A minibinder against a lithostathine-like protein from Hydra

The target was a lithostathine-like protein from Hydra, possibly a single domain of it, with the sequence: MAEGTDLTFFFNVVVVLVSSGCDDNWLEYGNYCYFFQIKTLHGKSWRDAYLSCQVMGASLLSIEDEAENFFIKSILKNESVQKGSFWIGLNDACNNREFKWSDNTIPQFFNWLPRKPNNAGNGENCVETNDIGWNDNDCDVKNGFICKSVK

The 92-residue minibinder began as: SPMTPEERREAAERMEVLNALKARLDRLVAPIRAAAKRGEPPPPLSPEEKAEIKRALDRIEEIAKDVPEGVPGLDEVHFPVFSYKVILAKQQ

The two are predicted to dock like this:
Amino acid sequence: MAEGTDLTFFFNVVVVLVSSGCDDNWLEYGNYCYFFQIKTLHGKSWRDAYLSCQVMGASLLSIEDEAENFFIKSILKNESVQKGSFWIGLNDACNNREFKWSDNTIPQFFNWLPRKPNNAGNGENCVETNDIGWNDNDCDVKNGFICKSVK
Amino acid sequence: SPMTPEERREAAERMEVLNALKARLDRLVAPIRAAAKRGEPPPPLSPEEKAEIKRALDRIEEIAKDVPEGVPGLDEVHFPVFSYKVILAKQQ
Repeated sequence: MAEGTDLTFFFNVVVVLVSSGCDDNWLEYGNYCYFFQIKTLHGKSWRDAYLSCQVMGASLLSIEDEAENFFIKSILKNESVQKGSFWIGLNDACNNREFKWSDNTIPQFFNWLPRKPNNAGNGENCVETNDIGWNDNDCDVKNGFICKSVK
Repeated sequence: SPMTPEERREAAERMEVLNALKARLDRLVAPIRAAAKRGEPPPPLSPEEKAEIKRALDRIEEIAKDVPEGVPGLDEVHFPVFSYKVILAKQQ
């Protein structure tokens, strides 16, 4: 597995080529800036993560295609950088089993873990990602989170 | 539950250390961030600077465990942690 090499390559290329579009603490990919908040001891519920992104002028992460998903997973696979699960903007809170992005992006790409979604939140599910794929979970679970904003 | 006066004092002491560690990290990475804003390759960190960043990050994690949720300033200490780790990882 060349996971660490991929991460290093991606960072070096992105930073050198398009360095002025995002604030400190944000990673640049394509036309967007991404903020990765590690899970602190306390973490944040999905709602608190949503509000945190909004306060920063952003939205919880939407993943529009396979290339964007690969970028996210490449960041998360670097064990020296991050472990654990992160809230993303997908949930089914408005309609039974209909997952929607909280930034209103139309969902057209999915990367569910095996046998997911499985309604782990008992009718109201929020979606977390790790370095492999997505899991639906109880929205009150405390996690890290990822925000996305336009450059 | 509201913190006792002693708990507030202890949290304030820990926050002082955390803020000092963050300030040191910000100084160490400032040239890298400045180069990025200019579209230039990042300057290398010395082995001593890399070790200092690693130690400060470990200290932040250790000390932050003992700061109660909601203490003012704690989130701001955590905001840049991921970016420090990314900067360090890109140095090798």

The site combined hydrophobic target residues, including Leu27, Phe35, Phe36 and Ile75, with polar loops bearing Asp24, Asn25, His42 and Lys44. All structures and binding outcomes here were computed, not measured. Each mutant was built on, and compared with, the best design so far, the incumbent. Substitutions always refer to the binder.

1. Pro41Glu altered a loop residue that had no stable contact with the target. Its predicted effect on binding was favorable, and the mutant became the incumbent. Glu41 made no lasting contact either, but binder residues 87, 89 and 90 reached target Leu17, Phe11 and Asn12, respectively. Any benefit was presumably indirect.

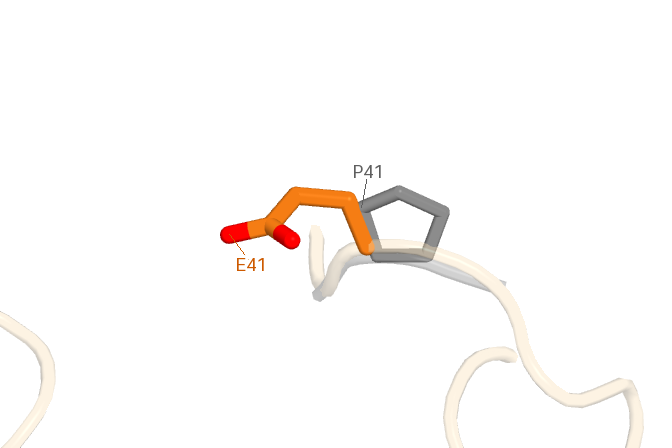
Pro41Glu, with the old side chain gray and the new one orange; target residues, blue in the close-ups, are too distant to appear here. Here and below, any dashes link polar atoms that lie close in one sampled model; a bond that most other predictions lack is treated as absent in the text.

2. Lys65Thr/Phe82Met changed a second-helix lysine that grazed target Leu41 and a third-helix phenylalanine that packed against target Phe36, Ile38, Ile75 and Val81. This mutant was predicted to bind far more loosely. No reliable pose emerged. Removing an aromatic ring from a hydrophobic patch was a plausible cause, although the substitutions were not separated.

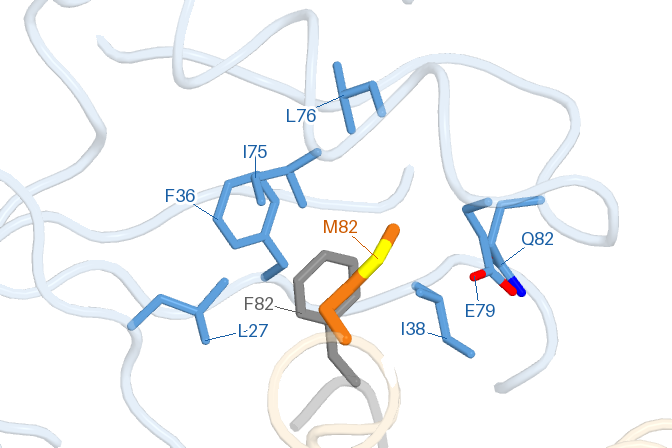
Phe82Met among target residues including Leu27, Phe36, Ile38 and Ile75.

3. His78Gln/Lys90Gln replaced a loop histidine resting on target Thr40 and a third-helix lysine that lay against target Phe11 and hydrogen-bonded to the backbone of Phe11, Asn12 and Val15. Modelled engagement with the target intensified, and both substitutions were carried forward. In a shifted pose, Gln78 packed against target Leu41 and hydrogen-bonded to His42, while Gln90 only brushed Val14 through Val16. The salt bridge to target Lys44 passed from binder Asp75 to Glu69. The new hydrogen bond may have helped, but neither substitution could be credited alone.

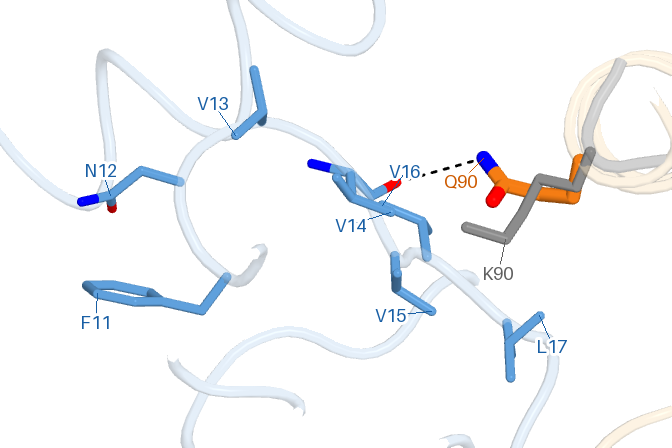
Lys90Gln beside target residues Phe11 through Leu17.

4. Pro42Asp/Val81Leu changed two loop residues, which touched target Leu17 and Leu41, respectively. The sequence containing them was predicted to bind much less tightly. Asp42 found no steady partner, Leu81 lay against target Ile38 and Thr40 instead, and binder Glu69 lost its salt bridge. Either the loss of proline's nonpolar contact or the extra bulk of leucine could have been responsible.

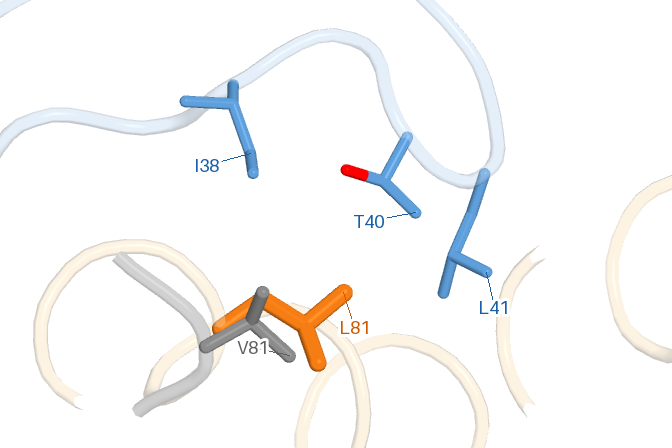
Val81Leu with target Ile38, Thr40 and Leu41.

5. Gln78Tyr put an aromatic ring where glutamine had contacted target Leu41 and His42. As a result, predicted affinity decreased sharply. Tyr78 rested on target Thr40, as the original histidine had, and the hydrogen bond to His42 disappeared, along with binder Phe79's contact with target Met56. The rigid ring probably could not place a polar group where the flexible amide had.

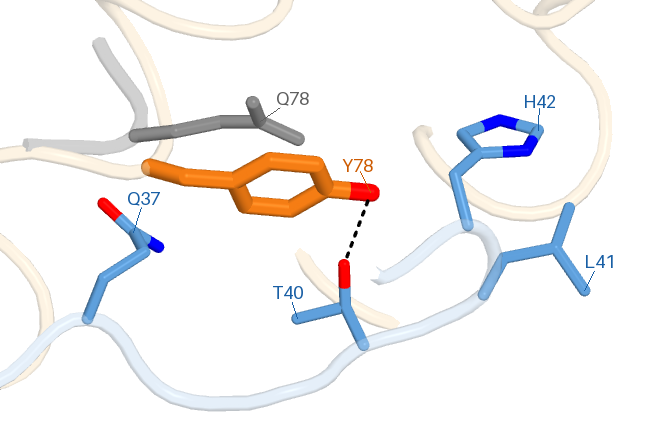
Gln78Tyr with target Gln37, Thr40, Leu41 and His42.

6. Glu69Arg reversed the charge of a loop residue that lay against target His42 and paired with Lys44. The computed effect was strongly unfavorable. Arg69 still touched His42 and hydrogen-bonded to the backbone of target Gly43, but the salt bridge was gone. A cation apparently suited this lysine-bearing loop poorly.

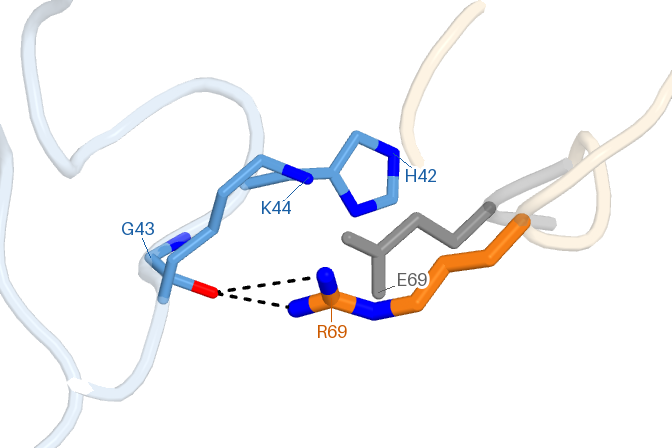
Glu69Arg with target His42, Gly43 and Lys44.

7. Gln78Leu/Phe79Met changed the glutamine at target Leu41 and His42 together with its loop neighbor, which packed against target Phe35 and Met56. Binding was predicted to be far looser. Leu78 kept Leu41 but had no side-chain group for hydrogen bonding to His42, and Met79 kept only Phe35. Either loss might have mattered.

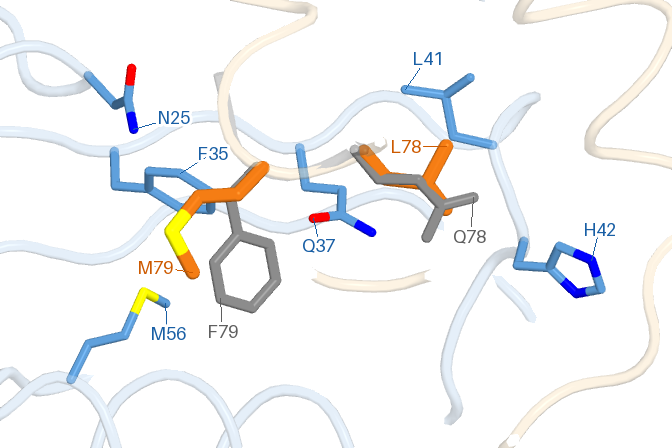
Gln78Leu/Phe79Met with target residues including Phe35, Leu41, His42 and Met56.

8. Arg33Thr/Phe82Val shortened a first-helix arginine lying against target Asp24 and the phenylalanine seated among target Phe36, Ile38, Ile75 and Val81. Predicted engagement faded drastically, and the complex could not be modelled with confidence. Valine was probably too small for the hydrophobic patch, though losing a positive charge near Asp24 may also have counted.

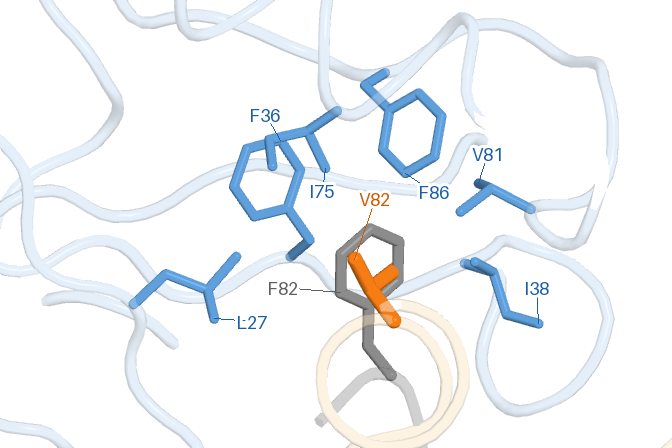
Phe82Val among target residues including Phe36, Ile38, Ile75 and Val81.

9. Val86Asn made polar a third-helix residue that packed against target Leu27. The resulting sequence bound far more loosely in the prediction. Asn86 scarcely reached Leu27, the pose moved, and binder Glu69 lost its pairing with target Lys44. An amide was likely a poor partner for leucine, which offers no side-chain hydrogen bonds.

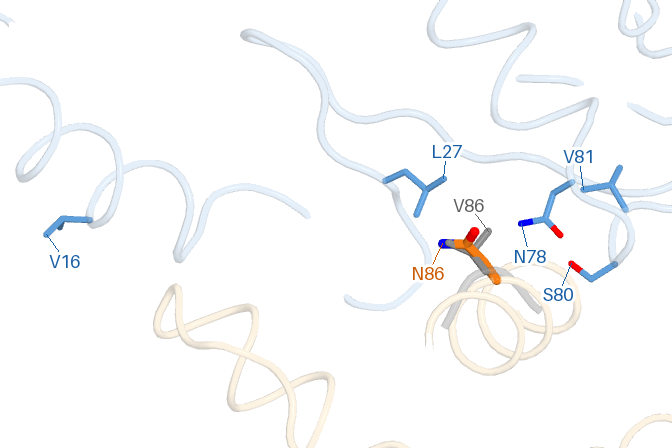
Val86Asn with target residues including Leu27, Asn78 and Val81.

10. Ala89Gly removed a third-helix methyl group that lightly touched target Asn78 and Ser80. Computed affinity fell steeply. Gly89 made a backbone hydrogen bond to Ser80, but binder Glu69 left target His42 and binder Lys85 left target Val81. Glycine may have loosened the helix; the local contacts did not explain so large a loss.

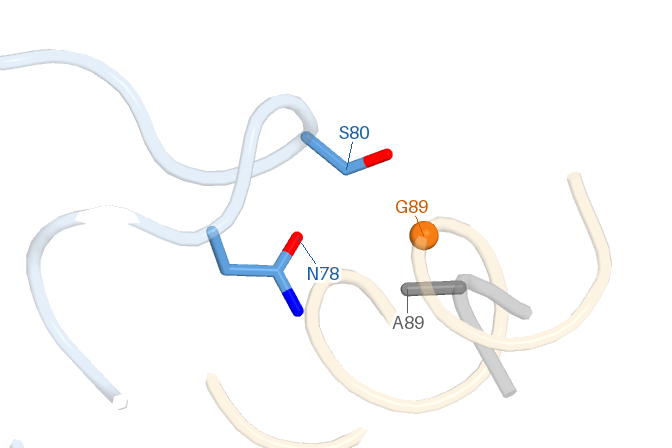
Ala89Gly with target Asn78 and Ser80.

11. Gln78Trp placed the largest aromatic side chain at the position contacting target Leu41 and His42. Its predicted effect was markedly unfavorable. The pose shifted, and Trp78 settled on target Ile38 and Thr40 without the hydrogen bond to His42. As with tyrosine, a ring seemed unable to substitute for a slender polar side chain.

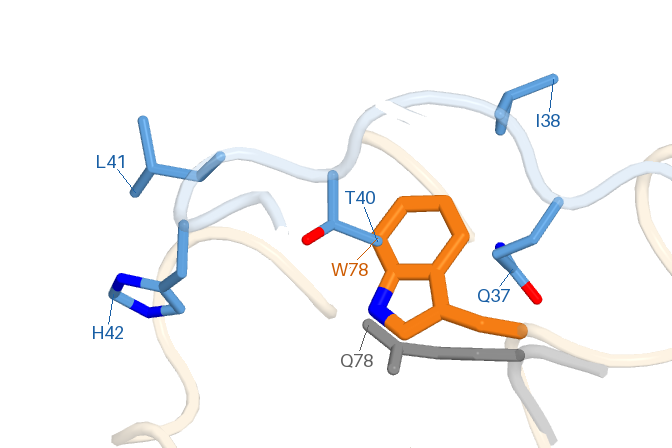
Gln78Trp with target Gln37, Ile38, Thr40, Leu41 and His42.

12. Lys37Gln neutralized a first-helix lysine that formed a salt bridge with target Asp24 and touched Ser20, also through a backbone hydrogen bond. The mutant was expected to bind much more loosely. Gln37 merely rested against target Ser19, suggesting that polarity without charge was insufficient beside the aspartate.

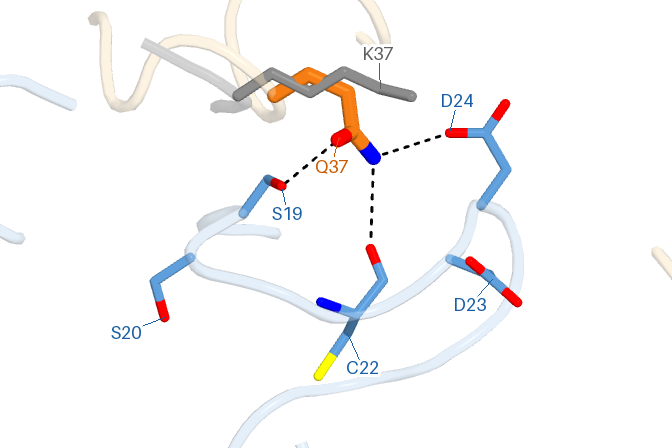
Lys37Gln with target residues including Ser19, Ser20 and Asp24.

13. Phe79Ala removed the loop ring that lay against target Phe35 and Met56. Modelled engagement weakened, though not drastically. Ala79 still touched Phe35 but, like methionine earlier, missed Met56, and binder Glu69 slipped off target His42. The ring probably supplied useful hydrophobic coverage.

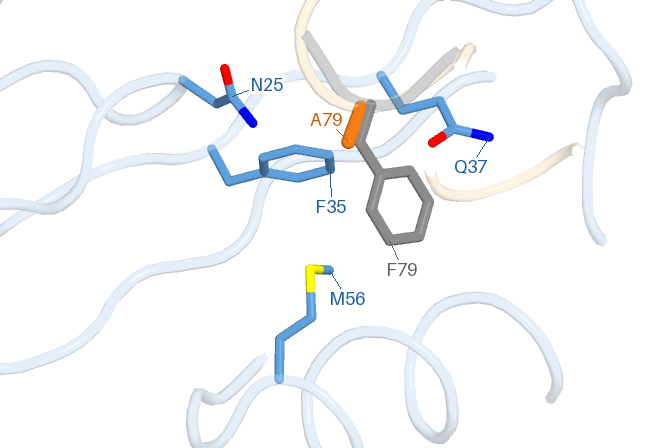
Phe79Ala with target Asn25, Phe35, Gln37 and Met56.

14. Lys37Ala truncated the lysine that contacted target Ser20 and Asp24. This sequence was predicted to bind far less tightly. Ala37 held no consistent contact, and no other contact changes were noted. Together with the glutamine mutant, this pointed to the salt bridge as an important anchor.

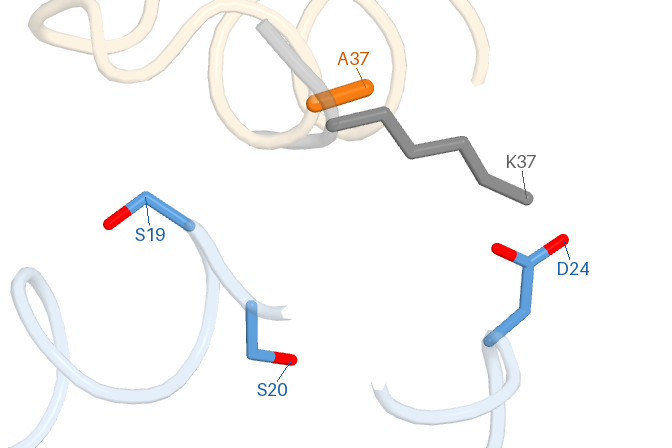
Lys37Ala with target Ser19, Ser20 and Asp24.

15. Ile87Trp enlarged a third-helix residue that had no persistent target contact in the incumbent. Predicted affinity dropped severely, and no dependable pose was found. The contacts offered no explanation, although tryptophan might have crowded the binder's own packing.

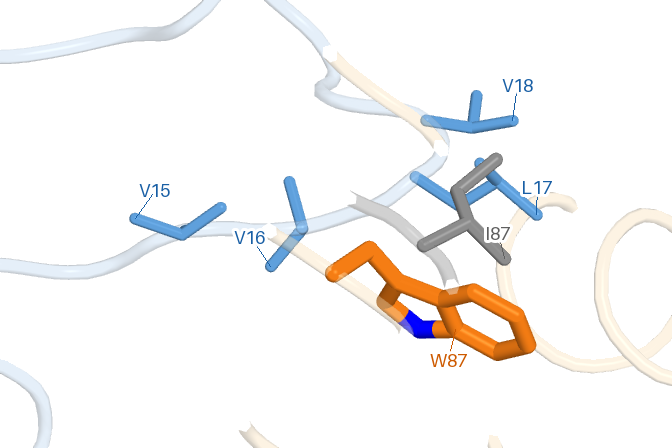
Ile87Trp near target Val15 through Val18.

16. Ala64Tyr enlarged a second-helix residue that only skimmed target Leu41 and His42. The predicted effect was favorable, and the substitution was kept. Tyr64 packed against both residues and made a backbone hydrogen bond with His42, probably filling space that alanine had left open. As the pose shifted, binder Glu69 exchanged target Lys44 for Lys142, and binder Arg33 gained hydrogen bonds to target Asp24 and Asn25. Binder Gln78 left target Leu41, and binder Phe79 left target Phe35.

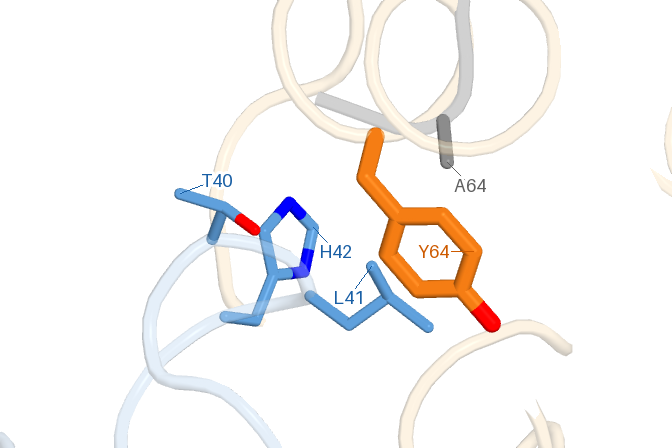
Ala64Tyr with target Thr40, Leu41 and His42.

The best design overall carried Pro41Glu/Ala64Tyr/His78Gln/Lys90Gln. It had a confidently modelled interface and was predicted to bind far better than the starting design. Its sequence was: SPMTPEERREAAERMEVLNALKARLDRLVAPIRAAAKRGEEPPPLSPEEKAEIKRALDRIEEIYKDVPEGVPGLDEVQFPVFSYKVILAQQQ

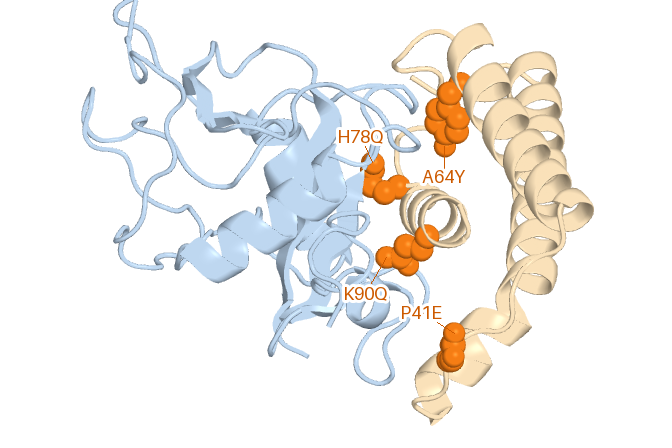
The final complex, with the target pale blue, the binder pale orange and the side chains that differ from the start as orange spheres.

The predictions favored a hydrophobic center flanked by complementary charges. Binder Phe82 finally covered target Leu27, Phe36, Ile38, Ile75 and Val81, and both mutants replacing it lacked a reliable pose, though each carried a second substitution. Binder position 37 called for a positive charge facing target Asp24, position 69 for an acid near a target lysine, and position 64 benefited from an aromatic ring against target Leu41 and His42.

At binder position 78, the predictions preferred glutamine to bulky rings. It ultimately lay against target Phe35, Ser52, Met56 and Phe145 and hydrogen-bonded to Gln37, so its partners depended on the pose. Nonpolar Phe79 and Val86 were also favored in the binder, although both were tested before that last shift.

The predictions argued against neutralizing binder Lys37, reversing the charge at 69, and introducing asparagine at 86, tryptophan at 87 or glycine at 89. A new hydrogen bond alone was a poor guide: the one from binder Arg33 to target Asn25 appeared in many mutants predicted to bind more weakly, as well as in the best design.